Substitutions in a minibinder against a PRC-barrel domain protein

The starting design is a helical minibinder of 79 residues that lays its first two helices, and the loop between them, against a PRC-barrel domain protein from Streptomycetaceae. All structures and effects on binding are computed, and none has been tested experimentally.

Target: MSEQRHDVDLWTYRDASGHRVGADLVGFHVEAEDGPIGKVDRMAEDFGPQYLVVDTAPWIFHHRVLLPAVTVREVDLERRTVRVDRSKEEIGAAPPLVRAEQHTDLDLRAELALYYGPFYGGRLP

Starting design: SREKAIAFWLVSHARVMGRHFPEMYPEFRDLLLRVIEKQEEDLPELVEEVKRIAEEAEGDPERFYRELRRYGRRVLAAR

Structure prediction before any mutation:
């Protein structure tokens, strides 16, 4: 591996996303690179690691998904849409959020970091 | 159902990892096993079968992911 690893912060929104602290994204549509996946069900608390919990359409996945903030490419307030830079397939392969309360589970978030990290390995701003 | 949700995830995960990150084996196998073991209380038979698949693959990622996809599809097809 020619690259030296830097700490990748998966849990902070990118400046380019246009997301402002305190904006309420619950109910926004969520679009992957290849189409819609559902709606924002819950946001992380304002303090600490940032992420979205997405309630997916029943026939897309059989479970909710937790998207680290780094995946958010754009927040479009006019269309009430969050656009992420992962495909449906990549999102569906992440460790699942089987019960809604698991979003605060540190073990699940560590698993998600192990999963998503390679997609963002050291190249994030 | 929870069983169907986990089965769907097994199929998806096996496909993505086999395609995109073959060099991350066994790290992604270990991640999958860590995730699946959390289902022991609710889905003990599913957990047992996934562990058996991992053991029988003998460290071969293609065999592991192929058998995971096969198993997951059987669960998804079941009533």
């Amino acid at each position: 591996m020619s690259e030296q690893r830097h700490d990748v912060d998966l849990w902070t929104y990118r400046d380019a996303s246009g997301h402002r602290v305190g904006a309420d994204l619950v109910g926004f549509h969520v679009e992957a690179e290849d189409g819609p996946i559902g709606k924002v069900d819950r946001m992380a608390e304002d303090f600490g690691p940032q992420y979205l919990v997405v309630d997916t359409a029943p026939w897309i996945f059989h479970h909710r998904v937790l998207l680290p903030a780094v995946t958010v490419r754009e927040v479009d307030l006019e269309r009430r849409t969050v656009r992420v830079d992962r495909s449906k397939e990549e999102i569906g392969a992440a460790p699942p959020l089987v019960r809604a309360e698991q979003h605060t589970d540190l073990d699940l978030r560590a698993e998600l970091a192990l999963y998503y990290g390679p997609f963002y390995g050291g190249r994030l701003p | 159902s929870r069983e169907k949700a986990i089965a769907f995830w097994l199929v998806s995960h096996a496909r993505v990892m086999g395609r995109h990150f073959p060099e991350m084996y066994p790290e992604f196998r270990d991640l999958l096993l860590r995730v699946i073991e959390k289902q022991e209380e609710d889905l003990p038979e599913l957990v047992e079968e996934v562990k058996r698949i991992a053991e029988e693959a003998e460290g071969d990622p293609e065999r592991f992911y192929r058998e995971l996809r096969r198993y997951g599809r059987r669960v998804l097809a079941a009533r």

Residues belong to the binder unless assigned to the target. In helix 1, F8 rests on target loop residues I60 to H62, W9 lies along target A93 to P96, and R15 and R19 pair with target E89. Loop residues F21 and M24 cover target P118. In helix 2, L31 and V35 pack against target E111, while R34 and K38 form salt bridges with target D107 and E111. Each variant is built on and compared with the running best, initially this design, which changes only where stated.

H13M/L31K/R34D is predicted to weaken binding. The variant cannot be placed reliably, so any cause is inferred. It removes the histidine that hydrogen-bonds to the target A93 backbone, puts a charge where leucine meets target L114 and Y115, and sets an acid opposite target D107 and E111.

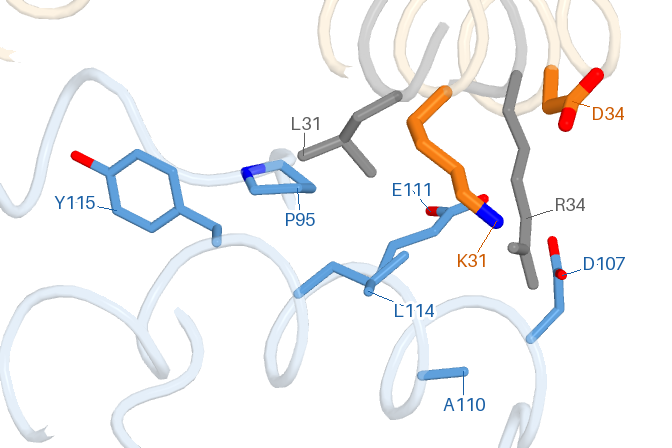
L31K and R34D laid onto the earlier pose near target D107, E111, L114 and Y115, with old side chains gray, new ones orange and target residues blue. In every panel, a dashed line is a polar contact in that particular model; some don't hold up in repeat predictions, and the text doesn't count them.

M24L/R34Q/V35H is also predicted to weaken binding, and its pose is uncertain. Glutamine cannot reproduce the salt bridges of R34, and histidine may fit poorly where V35 meets target P95, but neither effect is separable from the change beside target P118.

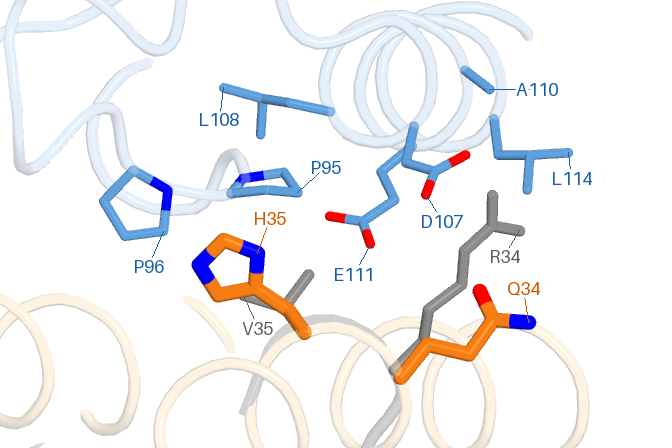
V35H and R34Q with target P95, D107 and E111.

R19N leaves predicted binding about the same. The salt bridge to target E89 disappears, while V16 gains contact with target E90 and M17 with target F119. The bridge appears dispensable, perhaps because R15 also pairs with that glutamate.

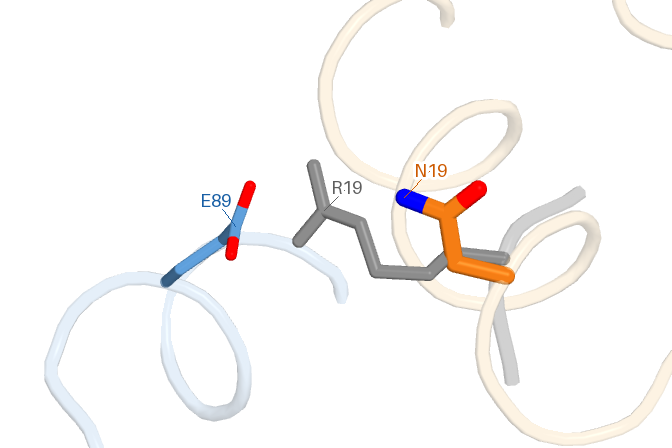
R19N with target E89.

I6V/R19L/R34K is predicted to weaken binding greatly, and no dependable complex emerges. In the running best, I6 only grazes the target and the R19 bridge seems expendable. Suspicion therefore falls on the shorter reach of lysine toward target D107 and E111, although R34K is not tested alone.

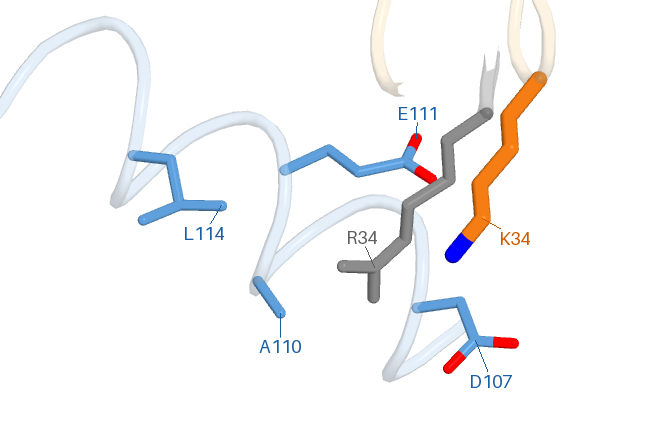
R34K with target D107, A110, E111 and L114.

For R15H/F28V/V35M, the prediction is weaker binding. With the pose unresolved, possible causes include loss of the R15 bridge to target E89, a smaller side chain near target Y115, and crowding by methionine at target P95.

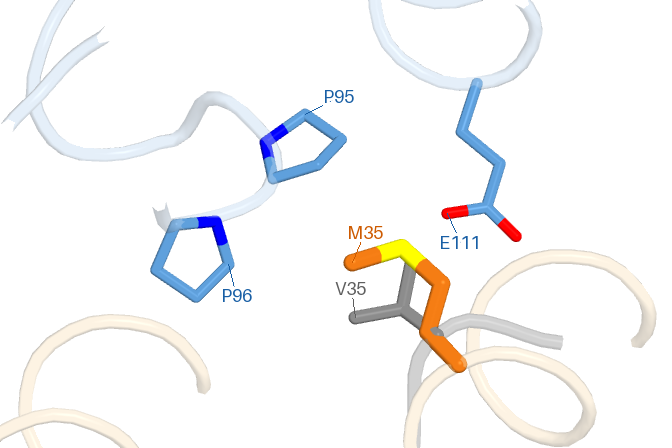
V35M with target P95, P96 and E111.

A5L is predicted to strengthen binding greatly and becomes the running best. Alanine at this helix 1 position touches target H62 and H63, whereas leucine spans target H63 and V98, plausibly filling a gap between two loops with nonpolar surface. Farther along, V16 gains contact with target E90 and M17 with target F119.

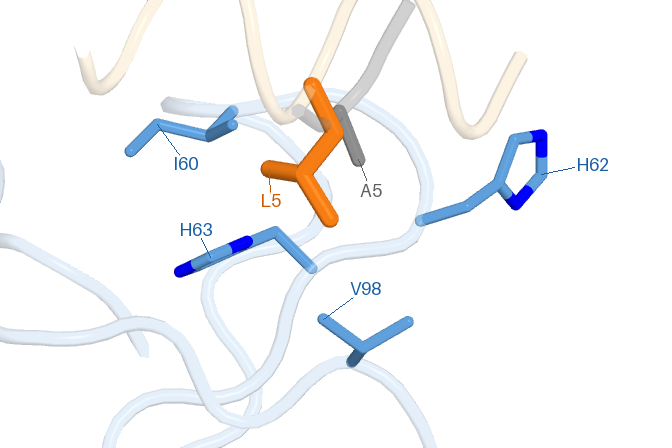
A5L with target I60, H62, H63 and V98.

S12T/E23D/R34V is predicted to weaken binding sharply and yields no trustworthy pose. E23 has no stable target contact to lose. However, valine cannot form the R34 salt bridges, and branched threonine may crowd target A93.

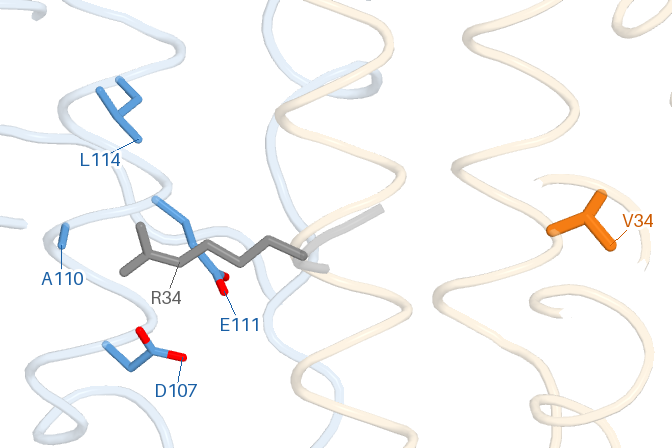
R34V laid onto the earlier pose near target D107, E111 and L114.

R2H/F21W/D42M has little effect on predicted binding. Tryptophan covers target P118 and F119 as phenylalanine does, histidine retains contact with target V98, and position 42 makes no lasting contact before or after. M17 loses touch with target F119.

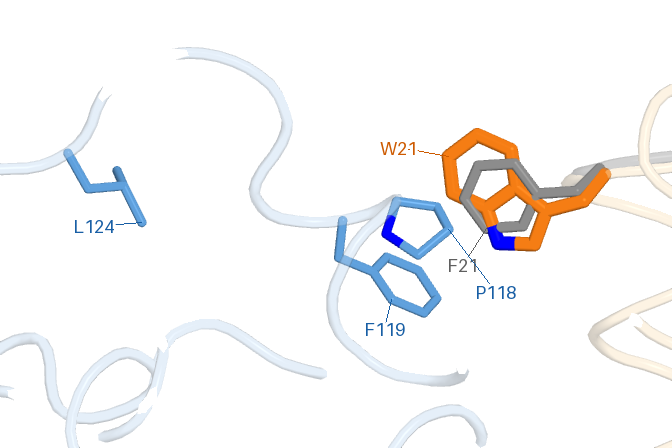
F21W with target P118, F119 and L124.

K38R alone is predicted to weaken binding greatly. Lysine bridges target D107 and E111, whereas the arginine variant has no reliable placement. Since the positive charge is preserved, the contacts offer no clear explanation.

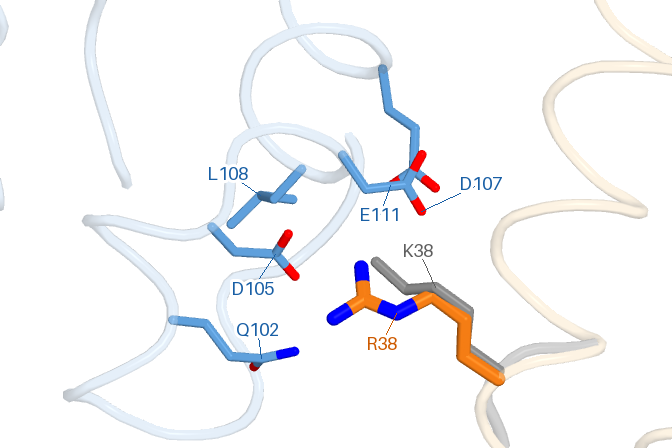
K38R laid onto the earlier pose near target D107, L108 and E111.

W9Y is predicted to strengthen binding and joins A5L in the running best. Tyrosine keeps the packing along target A93 to P96 but gives up the hydrogen bonds to the target A93 and A94 backbone. S12 gains contact with target G92, while H13 leaves target Y115. The smaller ring may seat more comfortably, though the contacts alone do not explain the gain.

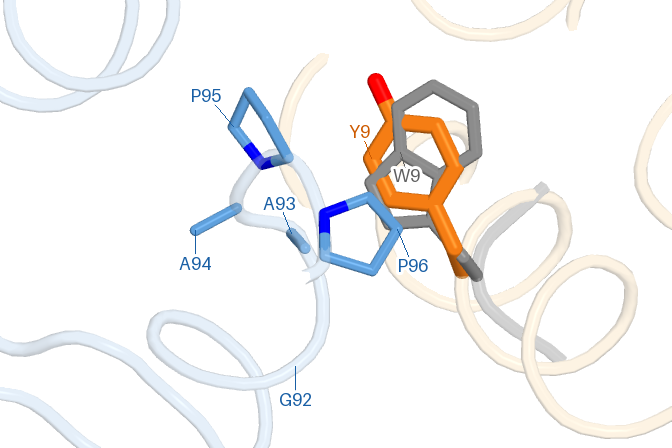
W9Y with target G92 to P96.

With R2L/V35T/K38R, predicted binding is essentially unchanged. Threonine stays against target P95 and hydrogen-bonds to target E111, while R38 bridges that glutamate and touches target L108. These additions may offset the losses, which include the bridges from positions 34 and 38 to target D107.

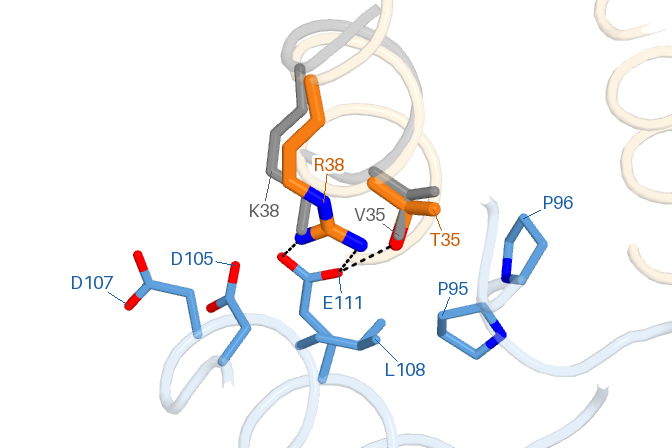
K38R and V35T with target P95, D107, L108 and E111.

F8R/S12G/K38A is predicted to weaken binding severely, leaving the binder's position uncertain. Any of the substitutions could contribute: arginine replaces a ring lying on target I60, F61 and G92, glycine tends to destabilize helices, and alanine cannot bridge target D107 and E111.

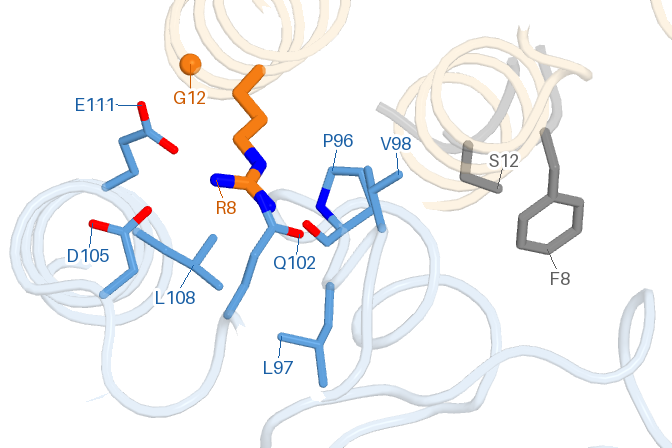
F8R and S12G laid onto the earlier pose, with target P96, V98, Q102 and E111 among the residues drawn.

V35L is predicted to weaken binding greatly. Leucine still meets target P95 and E111, but L5 loses target P96, Y9 loses target P95, and R34 loses its bridge to target D107. The longer side chain probably wedges neighboring parts of the interface apart.

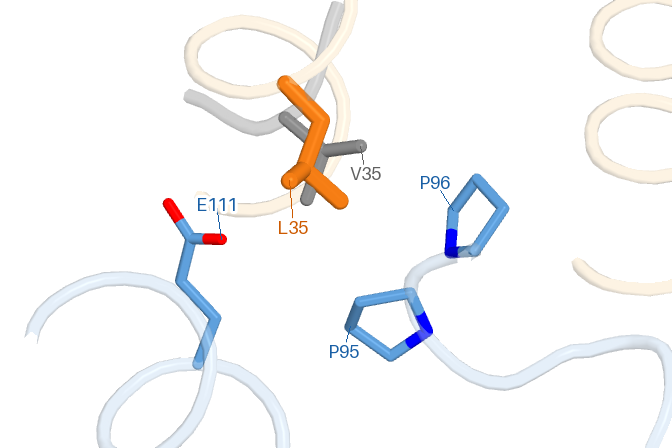
V35L with target P95, P96 and E111.

R2L/I6L/Q39Y is predicted to strengthen binding, and all three substitutions enter the running best. Where glutamine in helix 2 only brushes target V98, tyrosine packs against it and hydrogen-bonds to target Q102. L2 keeps contact with target V98 while removing a like charge near target R99, and L6 remains peripheral. Y39 is a plausible contributor, but the gain belongs to the combination.

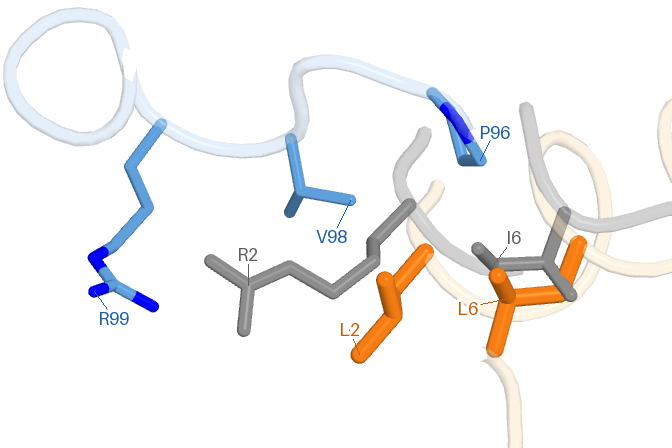
R2L and I6L with target P96, V98 and R99.

K38R, made on this running best, leaves predicted binding about the same. Arginine retains the bridge to target E111 but not to target D107, and K4 and L76 lose contact with target F61. The contrast with its earlier result suggests that its effect depends on the surrounding sequence.

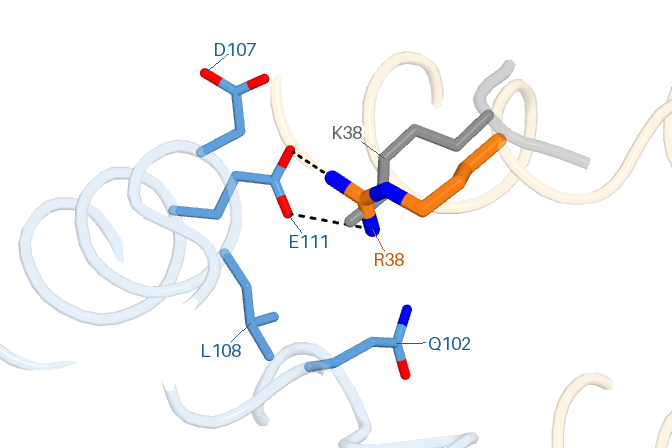
K38R with target Q102, D107, L108 and E111.

Y39K is predicted to weaken binding greatly. No convincing pose is obtained, but lysine presumably cannot replace a ring that both lies on target V98 and presents a hydroxyl to target Q102.

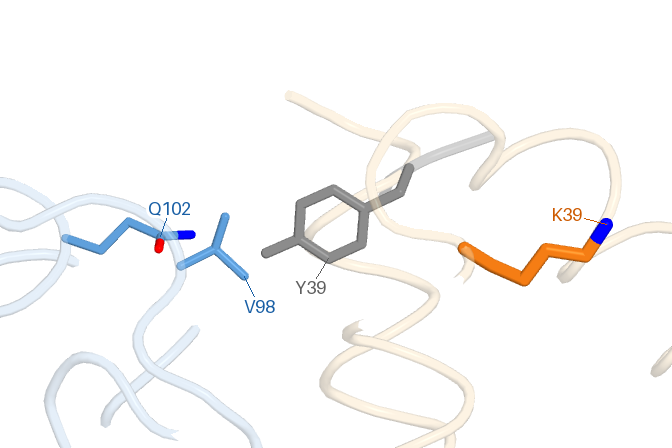
Y39K laid onto the earlier pose near target V98 and Q102.

M17F is predicted to weaken binding. Methionine reaches from helix 1 to target Y115 and F119, whereas phenylalanine keeps only the former, and L76 also loses target F61. A flexible chain may suit the space between these aromatic residues better than a rigid ring.

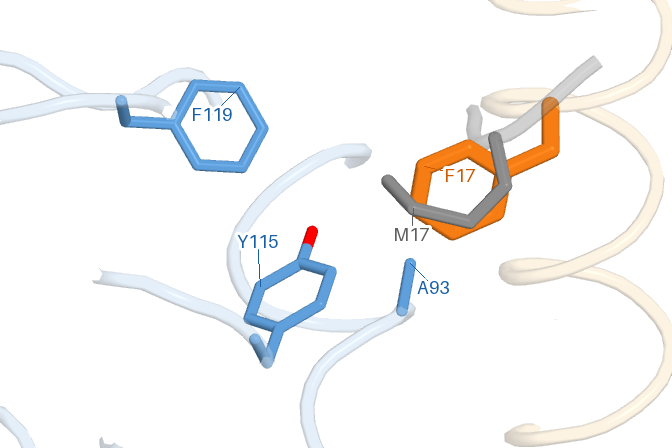
M17F with target A93, Y115 and F119.

Y9G is predicted to weaken binding sharply. Packing along target A93 to P96 gives way to a glancing contact with target G92, and Y39 loses its hydrogen bond to target Q102. The ring thus appears to help position both helices, although glycine may also loosen helix 1.

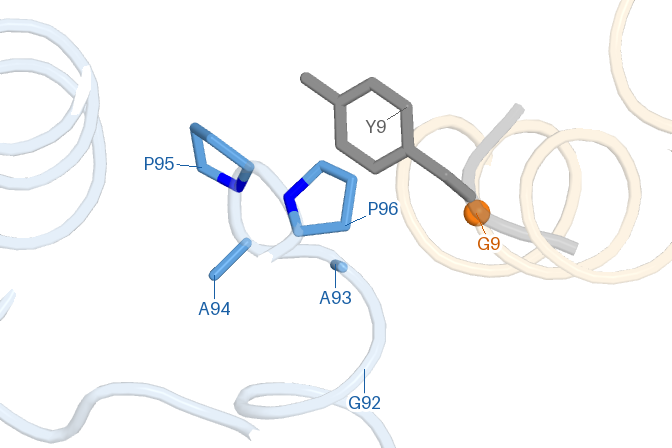
Y9G with target G92 to P96.

The best design overall carries R2L/A5L/I6L/W9Y/Q39Y. Its interface is modeled with confidence, and it is predicted to bind far more strongly than the starting design.

Final design: SLEKLLAFYLVSHARVMGRHFPEMYPEFRDLLLRVIEKYEEDLPELVEEVKRIAEEAEGDPERFYRELRRYGRRVLAAR

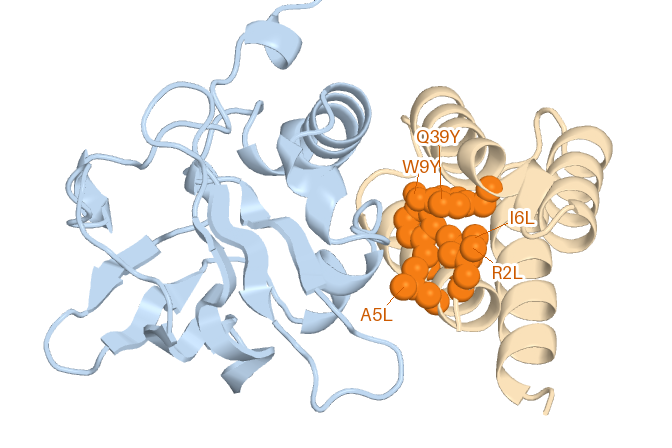
The final complex, with the target pale blue, the binder pale orange and side chains that differ from the start as orange spheres.

Against this target, the predictions favor closely fitted nonpolar packing around the target loop from A94 to V98. That means leucine at position 5, an aromatic ring at 9 with tyrosine preferred to tryptophan, a compact residue such as valine at 35, and tyrosine at 39, which also reaches target Q102. On either side, F8 covers target F61, while flexible M17 and an aromatic residue at 21 cover the patch formed by target Y115, P118 and F119.

The predictions also favor positive charges at 34 and 38, opposite target D107 and E111. Every variant lacking R34 fares worse, though each carries other substitutions, and lysine is the safer choice at 38. Positions 2, 19 and 42 appear more tolerant. The changes to avoid are extra bulk at 35, glycine at 9, phenylalanine at 17 and lysine at 39.